Side-chain replacements in a nanobody modelled against nucleoside 2-deoxyribosyltransferase

The target is nucleoside 2-deoxyribosyltransferase: MMKFFVSGKVGVEGDVRAAMKALRAAGHEITFDWTTIDHLRPYDENAAASREAAVKESRGVKDADVLIVLSHDRGVGMYVELGIAIGSGVPVRVVTNVESRTMFFHHPLVKKVDSLEEILKEFEK

The starting nanobody, numbered sequentially like the target, is: QVQLVESGGGLVQAGGSLRLSCTASGRTDNILITAWFRQAPGKERDRVSAIKPATGSIWYHDSVKGRFTISRDNAKNTVYLQMNSLKPEDTAVYYCAALVLSLDSSGEVRWYWGQGTQVTVSS

The two are predicted to dock like this:
């Protein structure tokens, strides 16, 4: 029984939800499902809701046993979540073999895997 | 490899207190989380509380907030669970567990478990 946070970019929420569904079916828990939050952009026009979401998402990463990064993310949010995970001692699994866009993908806590199935195997016990 | 030894369980009247201890030995520098789990008869094992050595960050299950306190003594490689205001529903086997990163192999992350200690709260 593990606690996961699943990171992904806006626009691929379906992939994130599918990953969360697979993790829950395997008996695991999701610390926070950010895909349930309505669009907050522009963030400055939605400051109160953005503040609440930022607290929940950052706490969700900090409370996780493992952070999963599903895809190459062009947005800054994924990199913030990666930084929170590393700073909090949370291991990270990156589910694509894409070019590392920061040296932090080589941090000892961070491991690239080919698929979600590899993550499920690693933690099935 | 990490070895965990729990102590401090026992029988206590409702409203009483117990303090559990979990001492880690072996390769303890790769511990990411130390946690207490509990399992009542016929139920799934549930996470009660956790502490992260990297940040000191602490987590509690809602059912124990305000009654249980997790703490760590780094010099003794020991994590404690102070359990106050105990209730009959706290009756369970309590397990210490450590989430460990393997730095000298595939980078695997897995839980290591203690043997468990029985806590019984009589009404």
């Amino acid at each position: 029984m593990m606690k996961f946070f699943v990171s992904g970019k806006v626009g691929v929420e379906g992939d994130v939800r599918a990953a969360m569904k697979a993790l829950r079916a395997a008996g695991h828990e999701i610390t926070f499902d950010w895909t349930t939050i309505d669009h907050l952009r522009p963030y400055d026009e939605n400051a109160a809701a953005s503040r609440e979401a930022a607290v929940k998402e950052s706490r969700g990463v900090k409370d996780a046993d493992v952070l999963i990064v599903l895809s190459h993310d062009r947005g800054v949010g994924m990199y913030v979540e990666l930084g929170i995970a590393i700073g909090s001692g949370v291991p990270v699994r990156v589910v694509t073999n894409v070019e590392s866009r920061t040296m932090f993908f080589h941090h000892p806590l961070v491991k690239k895997v080919d698929s979600l199935e590899e993550i499920l195997k690693e933690f099935e016990k | 490899q990490v070895q965990l030894v729990e102590s401090g369980g026992g029988l206590v009247q409702a409203g009483g207190s117990l303090r559990l201890s979990c001492t880690a030995s072996g390769r303890t520098d790769n511990i990411l989380i130390t946690a207490w789990f509990r399992q009542a008869p016929g139920k799934e094992r549930d996470r009660v509380s956790a502490i992260k050595p990297a940040t000191g960050s602490i987590w509690y299950h809602d059912s124990v907030k305000g009654r249980f306190t997790i703490s760590r003594d780094n010099a003794k490689n020991t994590v404690y669970l102070q359990m106050n205001s105990l209730k009959p529903e706290d009756t369970a086997v309590y397990y210490c567990a450590a989430l460990v990163l393997s730095l000298d192999s595939s980078g695997e992350v897995r839980w290591y478990w203690g043997q468990g200690t029985q806590v019984t709260v009589s009404s």

All structures and binding changes here are computed predictions, not laboratory measurements.

1. The first mutant carries L101->W and V109->Y in the nanobody's CDR3. L101 lies against target P108 and L109, while V109 rests on target P91 and F123 and hydrogen-bonds through its backbone to target E122. The pair is expected to hurt, and the starting sequence remains the working design. No reliable placement emerges for the mutant. Two aromatic rings may demand more room than these aliphatic contacts offer.

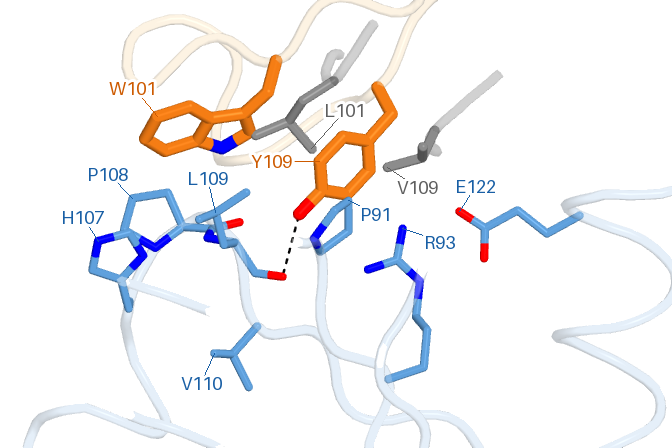
V109->Y and L101->W near target P91, P108, L109 and E122, with old side chains gray, new ones orange and target residues blue. The close-ups each come from a single predicted structure, whose polar contacts are dashed; the text counts only contacts that most of the models share.

2. CDR3 receives L99->N and V109->F. Nanobody L99 touches target M2, and V109 occupies its site on target P91 and F123. Predicted binding is weaker, so neither replacement is kept. The binding geometry becomes uncertain. Asparagine is a polar partner for methionine and phenylalanine may crowd the valine's site, but their effects cannot be separated.

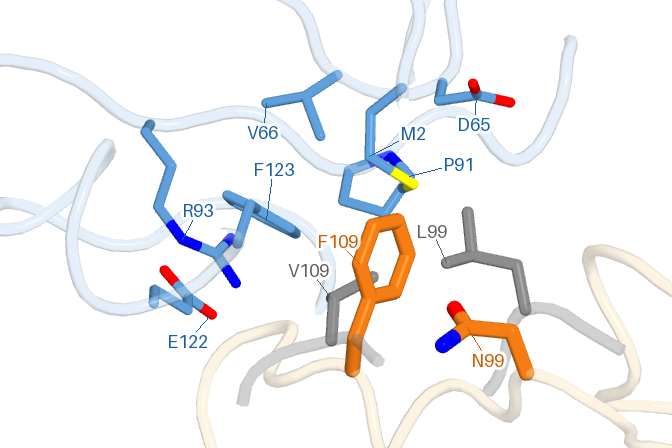
V109->F and L99->N with target M2, D65, P91 and F123.

3. S106->Q and G107->R alter adjacent CDR3 residues whose backbones hydrogen-bond to target K111 and R93, respectively, both in strands. The combination is predicted to stabilize the complex greatly and becomes the working design. Both backbone bonds survive, and nanobody R107 now also lies against target P108 and hydrogen-bonds to the backbone of target V110. Arginine offers a long stem for packing and a tip rich in hydrogen-bond donors, which plausibly explains the gain, although Q106 may contribute.

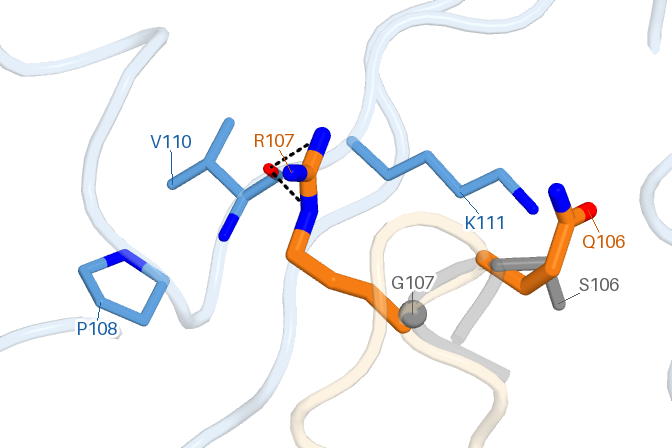
G107->R and S106->Q beside target P108, V110 and K111.

4. This mutant combines L32->M in CDR1 with L99->A in CDR3. Nanobody L32 covers target P91 and L109, and L99, in the working design, contacts target D65. The result is far inferior by the score and is set aside. With no dependable model of the complex, the cause is conjectural: alanine removes most of one leucine's packing surface, while methionine exchanges the other's branched shape for a flexible chain.

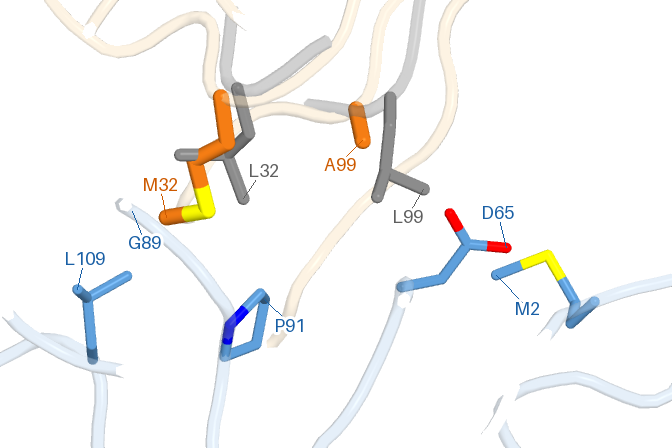
L32->M and L99->A among target M2, D65, P91 and L109.

5. K52->M in CDR2 accompanies R107->L in CDR3. Nanobody K52 hydrogen-bonds to the backbone of target K62, and R107 engages target R93, P108 and V110. Predicted binding is much weaker, and both basic residues stay. The mutant has no well-defined position on the target. Neither new side chain can donate a hydrogen bond, so the loss may reflect target carbonyl groups left without partners.

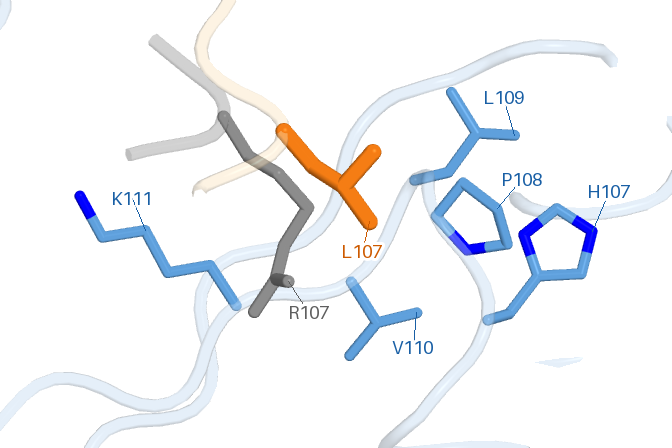
R107->L near target P108, V110 and K111, with the mutant laid onto the earlier design's pose.

6. The replacements are L101->F and W111->K, both in CDR3. Nanobody L101 now only grazes target P108 and L109, whereas W111 sits against target M2. Together they are predicted to be very harmful, and the working design stands. New contacts cannot be assigned with confidence. Lysine gives up a broad nonpolar face next to methionine, and a ring may fit poorly at position 101; either could be responsible.

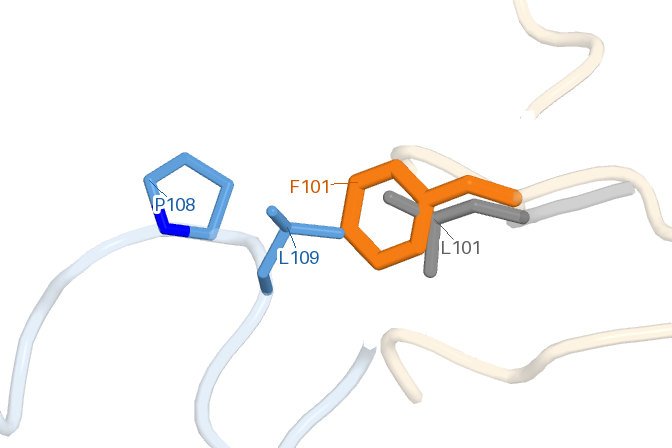
L101->F beside target P108 and L109.

7. I33->T in CDR1 and L99->R in CDR3 replace two nanobody residues that lie against target D65. The mutant is predicted to destabilize the complex severely and is dropped. Arginine might in principle pair with the aspartate, but no credible arrangement of the two proteins is found. Nanobody R47, in the framework, already forms a salt bridge with target D65 in the starting complex, so nonpolar packing may be more useful here than another charge.

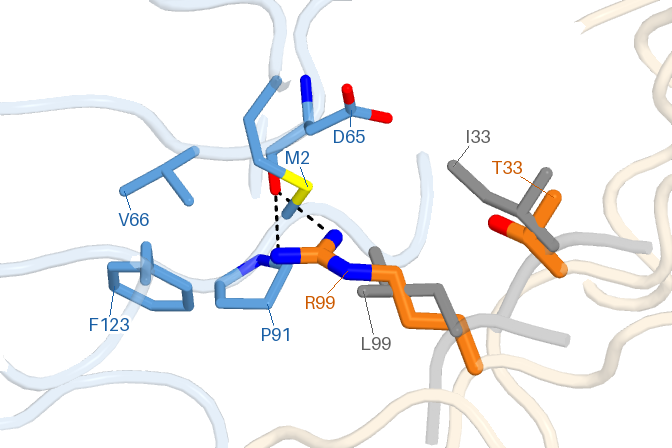
L99->R and I33->T around target D65, with M2, V66 and P91.

8. A single replacement, E108->R, reverses the charge of a CDR3 residue that makes only glancing contact with target R93 and E122. It is expected to help and enters the working design. The arginine touches the same two residues just as lightly, so the contacts do not explain the gain. Relief of repulsion from target E122 is possible, though the new charge also lies near the positive R93.

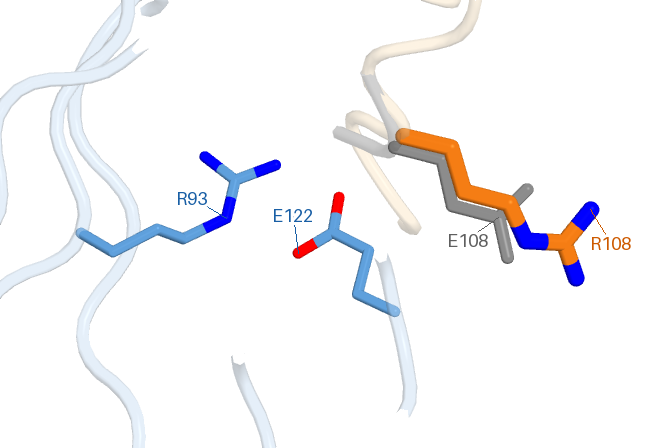
E108->R with target R93 and E122.

9. Q106->T is paired with V109->Y in CDR3. Nanobody Q106 has a backbone hydrogen bond to target K111, and V109 retains its contacts with target P91, F123 and E122. By the score this mutant is greatly inferior, and it goes no further. Its placement on the target is unresolved. An aromatic residue at position 109 again accompanies a loss, which suggests crowding, although the branched threonine could also disturb the loop's backbone.

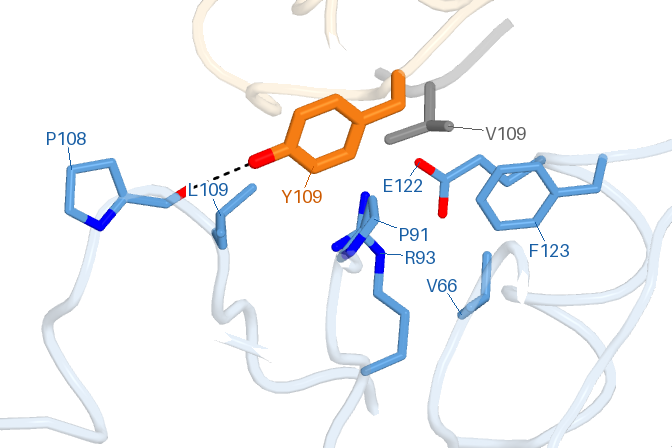
V109->Y among target P91, R93, E122 and F123.

10. The next mutant has T55->V in CDR2 and L101->G in CDR3. Nanobody T55 rests on target S88, in a helix, and L101 brushes target P108 and L109. The changes are expected to hurt considerably and are not retained. V55 still meets target S88, but G101 makes no persistent contact. Glycine removes a nonpolar side chain and may loosen CDR3, though the loss of the threonine hydroxyl could matter too.

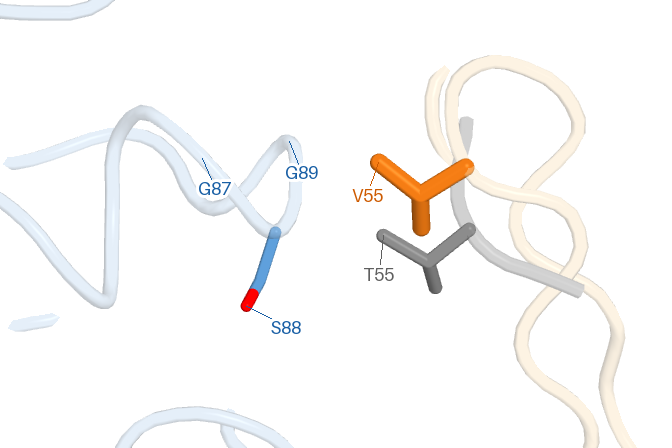
T55->V next to target G87, S88 and G89.

11. L99->H and R107->G are made together in CDR3. Nanobody L99 by now spans target M2 and D65, while R107 contacts target R93, P108 and V110. A large drop in binding is predicted, leaving the working design unchanged. The model settles on no trustworthy complex. Glycine necessarily forfeits the arginine's side-chain contacts, consistent with their suspected value in mutant 3, but the polar histidine may share the blame.

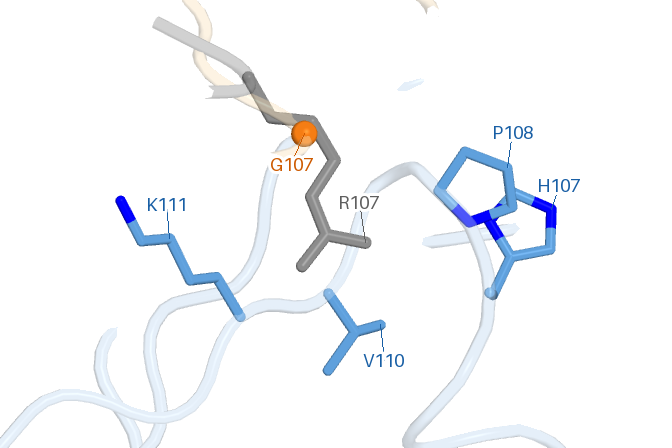
R107->G with target H107, P108, V110 and K111.

12. The same nanobody positions receive L99->E and R107->K, altering the leucine on target M2 and D65 and the arginine that reaches target P108 and V110. This pair is predicted to be strongly destabilizing and is discarded. The mutant's orientation is uncertain. Glutamate would bring a like charge toward target D65, and lysine keeps arginine's charge without its flat, multiply bonding tip. Whether lysine alone would serve remains untested.

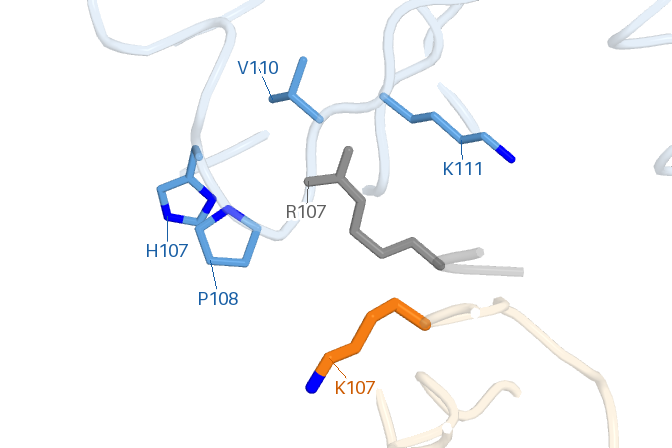
R107->K beside target P108, V110 and K111, with the mutant superimposed on the earlier design's pose.

13. In CDR1, L32->D and I33->Y replace residues that contact target P91 and D65, respectively. Predicted binding is far weaker, and the aliphatic pair is preserved. No convincing binding mode remains. Aspartate would probably be costly to bury against proline, and tyrosine may be too large for the isoleucine's place.

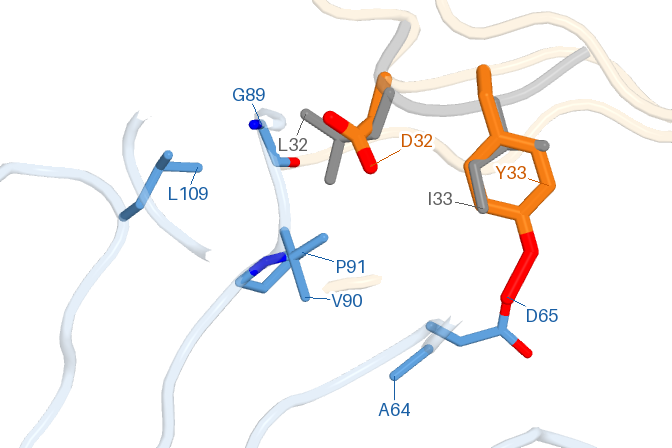
L32->D and I33->Y near target D65, G89, P91 and L109.

14. V109->W alone enlarges the CDR3 residue that sits on target P91 and F123 and bonds through its backbone to target E122. It is predicted to be highly harmful, so valine stays. The mutant cannot be placed reliably, and here the loss belongs to one replacement. Together with the tyrosine and phenylalanine mutants, it suggests a site too tight for an aromatic ring, whose bulk could also pull the backbone bond apart.

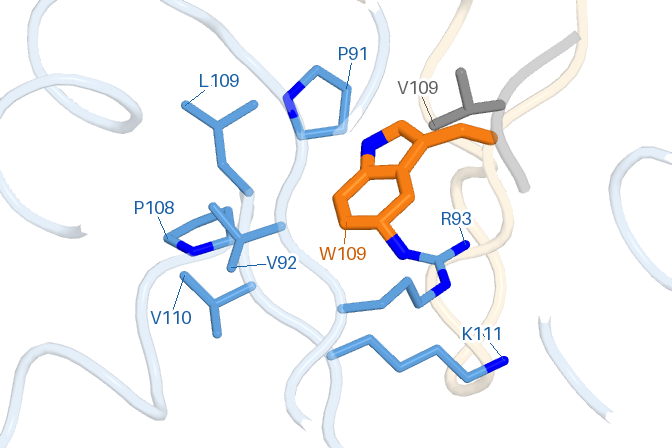
V109->W among target P91, R93, P108 and L109.

15. L32->H in CDR1 is combined with R110->D in CDR3. Nanobody L32 lies on target P91, and R110 has no lasting contact with the target. The mutant is markedly inferior by the score and is not adopted. H32 nevertheless touches target G89, V90 and P91 and hydrogen-bonds to the G89 backbone, while nanobody L101 gains packing against target L109. D110 makes no stable contact. These contacts do not account for the loss, which could arise from burying a polar ring or from the charge reversal within CDR3.

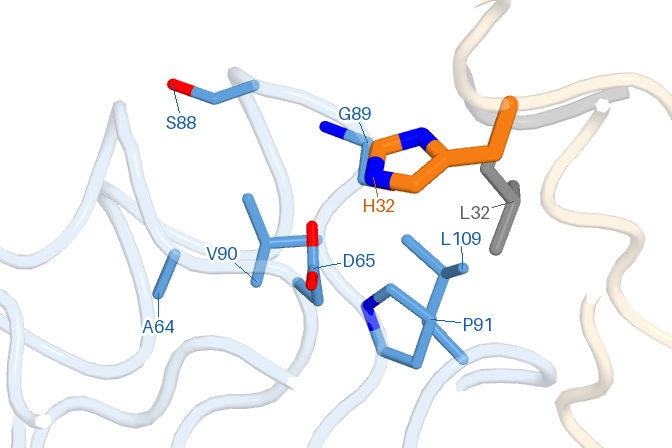
L32->H with target G89, V90, P91 and L109.

16. D29->S in CDR1 and I58->T in CDR2 change two nanobody residues that make no consistent contact with the target. The pair is predicted to be harmless but brings no clear benefit, so the working design is unchanged. Neither new residue engages the target, and the neutral result fits positions outside the interface.

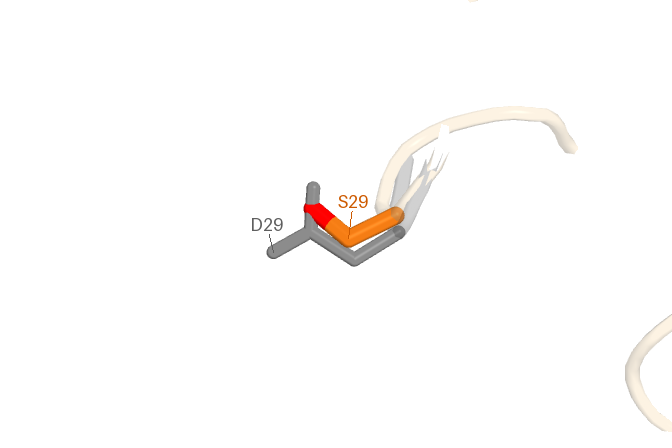
D29->S, with no target residue close enough to be drawn.

17. P53->V in CDR2 accompanies L101->I in CDR3. Nanobody P53 has no regular target contact, and L101 only skims target P108 and L109. Predicted binding is stronger, and both replacements join the working design. I101 now packs against target L109; V53 still has no steady contact, but its neighbor K52 gains one with target D63. Isoleucine's branching may suit the site better, or removing proline may let CDR2 adjust. The credit cannot be divided.

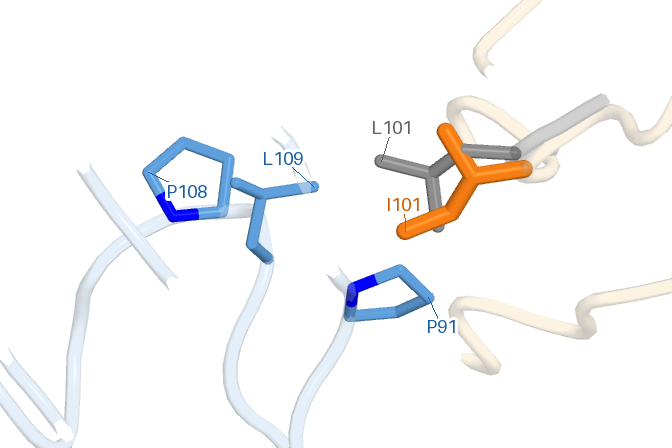
L101->I beside target P91, P108 and L109.

The best design overall is mutant 17, which carries P53->V, L101->I, S106->Q, G107->R and E108->R. Its interface is modelled with confidence, and its predicted binding is much stronger than that of the starting nanobody.

Its sequence is: QVQLVESGGGLVQAGGSLRLSCTASGRTDNILITAWFRQAPGKERDRVSAIKVATGSIWYHDSVKGRFTISRDNAKNTVYLQMNSLKPEDTAVYYCAALVISLDSQRRVRWYWGQGTQVTVSS

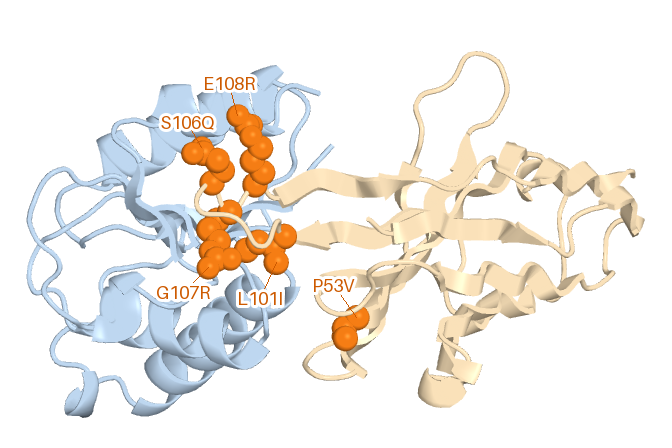
The whole final complex, with the target pale blue, the nanobody pale orange and the side chains that differ from the start as orange spheres.

The predictions favor a binder that meets this target's nonpolar patches with aliphatic side chains of moderate size. These are nanobody V109 on target P91 and F123, L32 on target P91, I101 on target L109, L99 on target M2 and D65, and I33 on target D65. Nanobody T55 on target S88 and W59 on target K3 extend the packing.

The favored polar contacts rely heavily on the main chain. The backbones of nanobody Q106, R107 and V109 bond to target K111, R93 and E122, respectively. Long basic side chains appear to suit exposed carbonyl groups: nanobody K52 reaches the backbone of target K62 and A64, and R107, in the final model, both lies against target P108 and bonds to its backbone. Framework R47 supplies a salt bridge to target D65 despite the like charge of nearby target K3. Arginine is also preferred to glutamate at nanobody position 108, for reasons the contacts leave open.

The clearest feature to avoid is aromatic bulk at nanobody position 109. The predictions also disfavor rings or glycine at 101, polar or very small residues at 99, and departures from L32, I33, K52, R107 and W111, though these cautions rest on paired replacements and are less certain for any one position.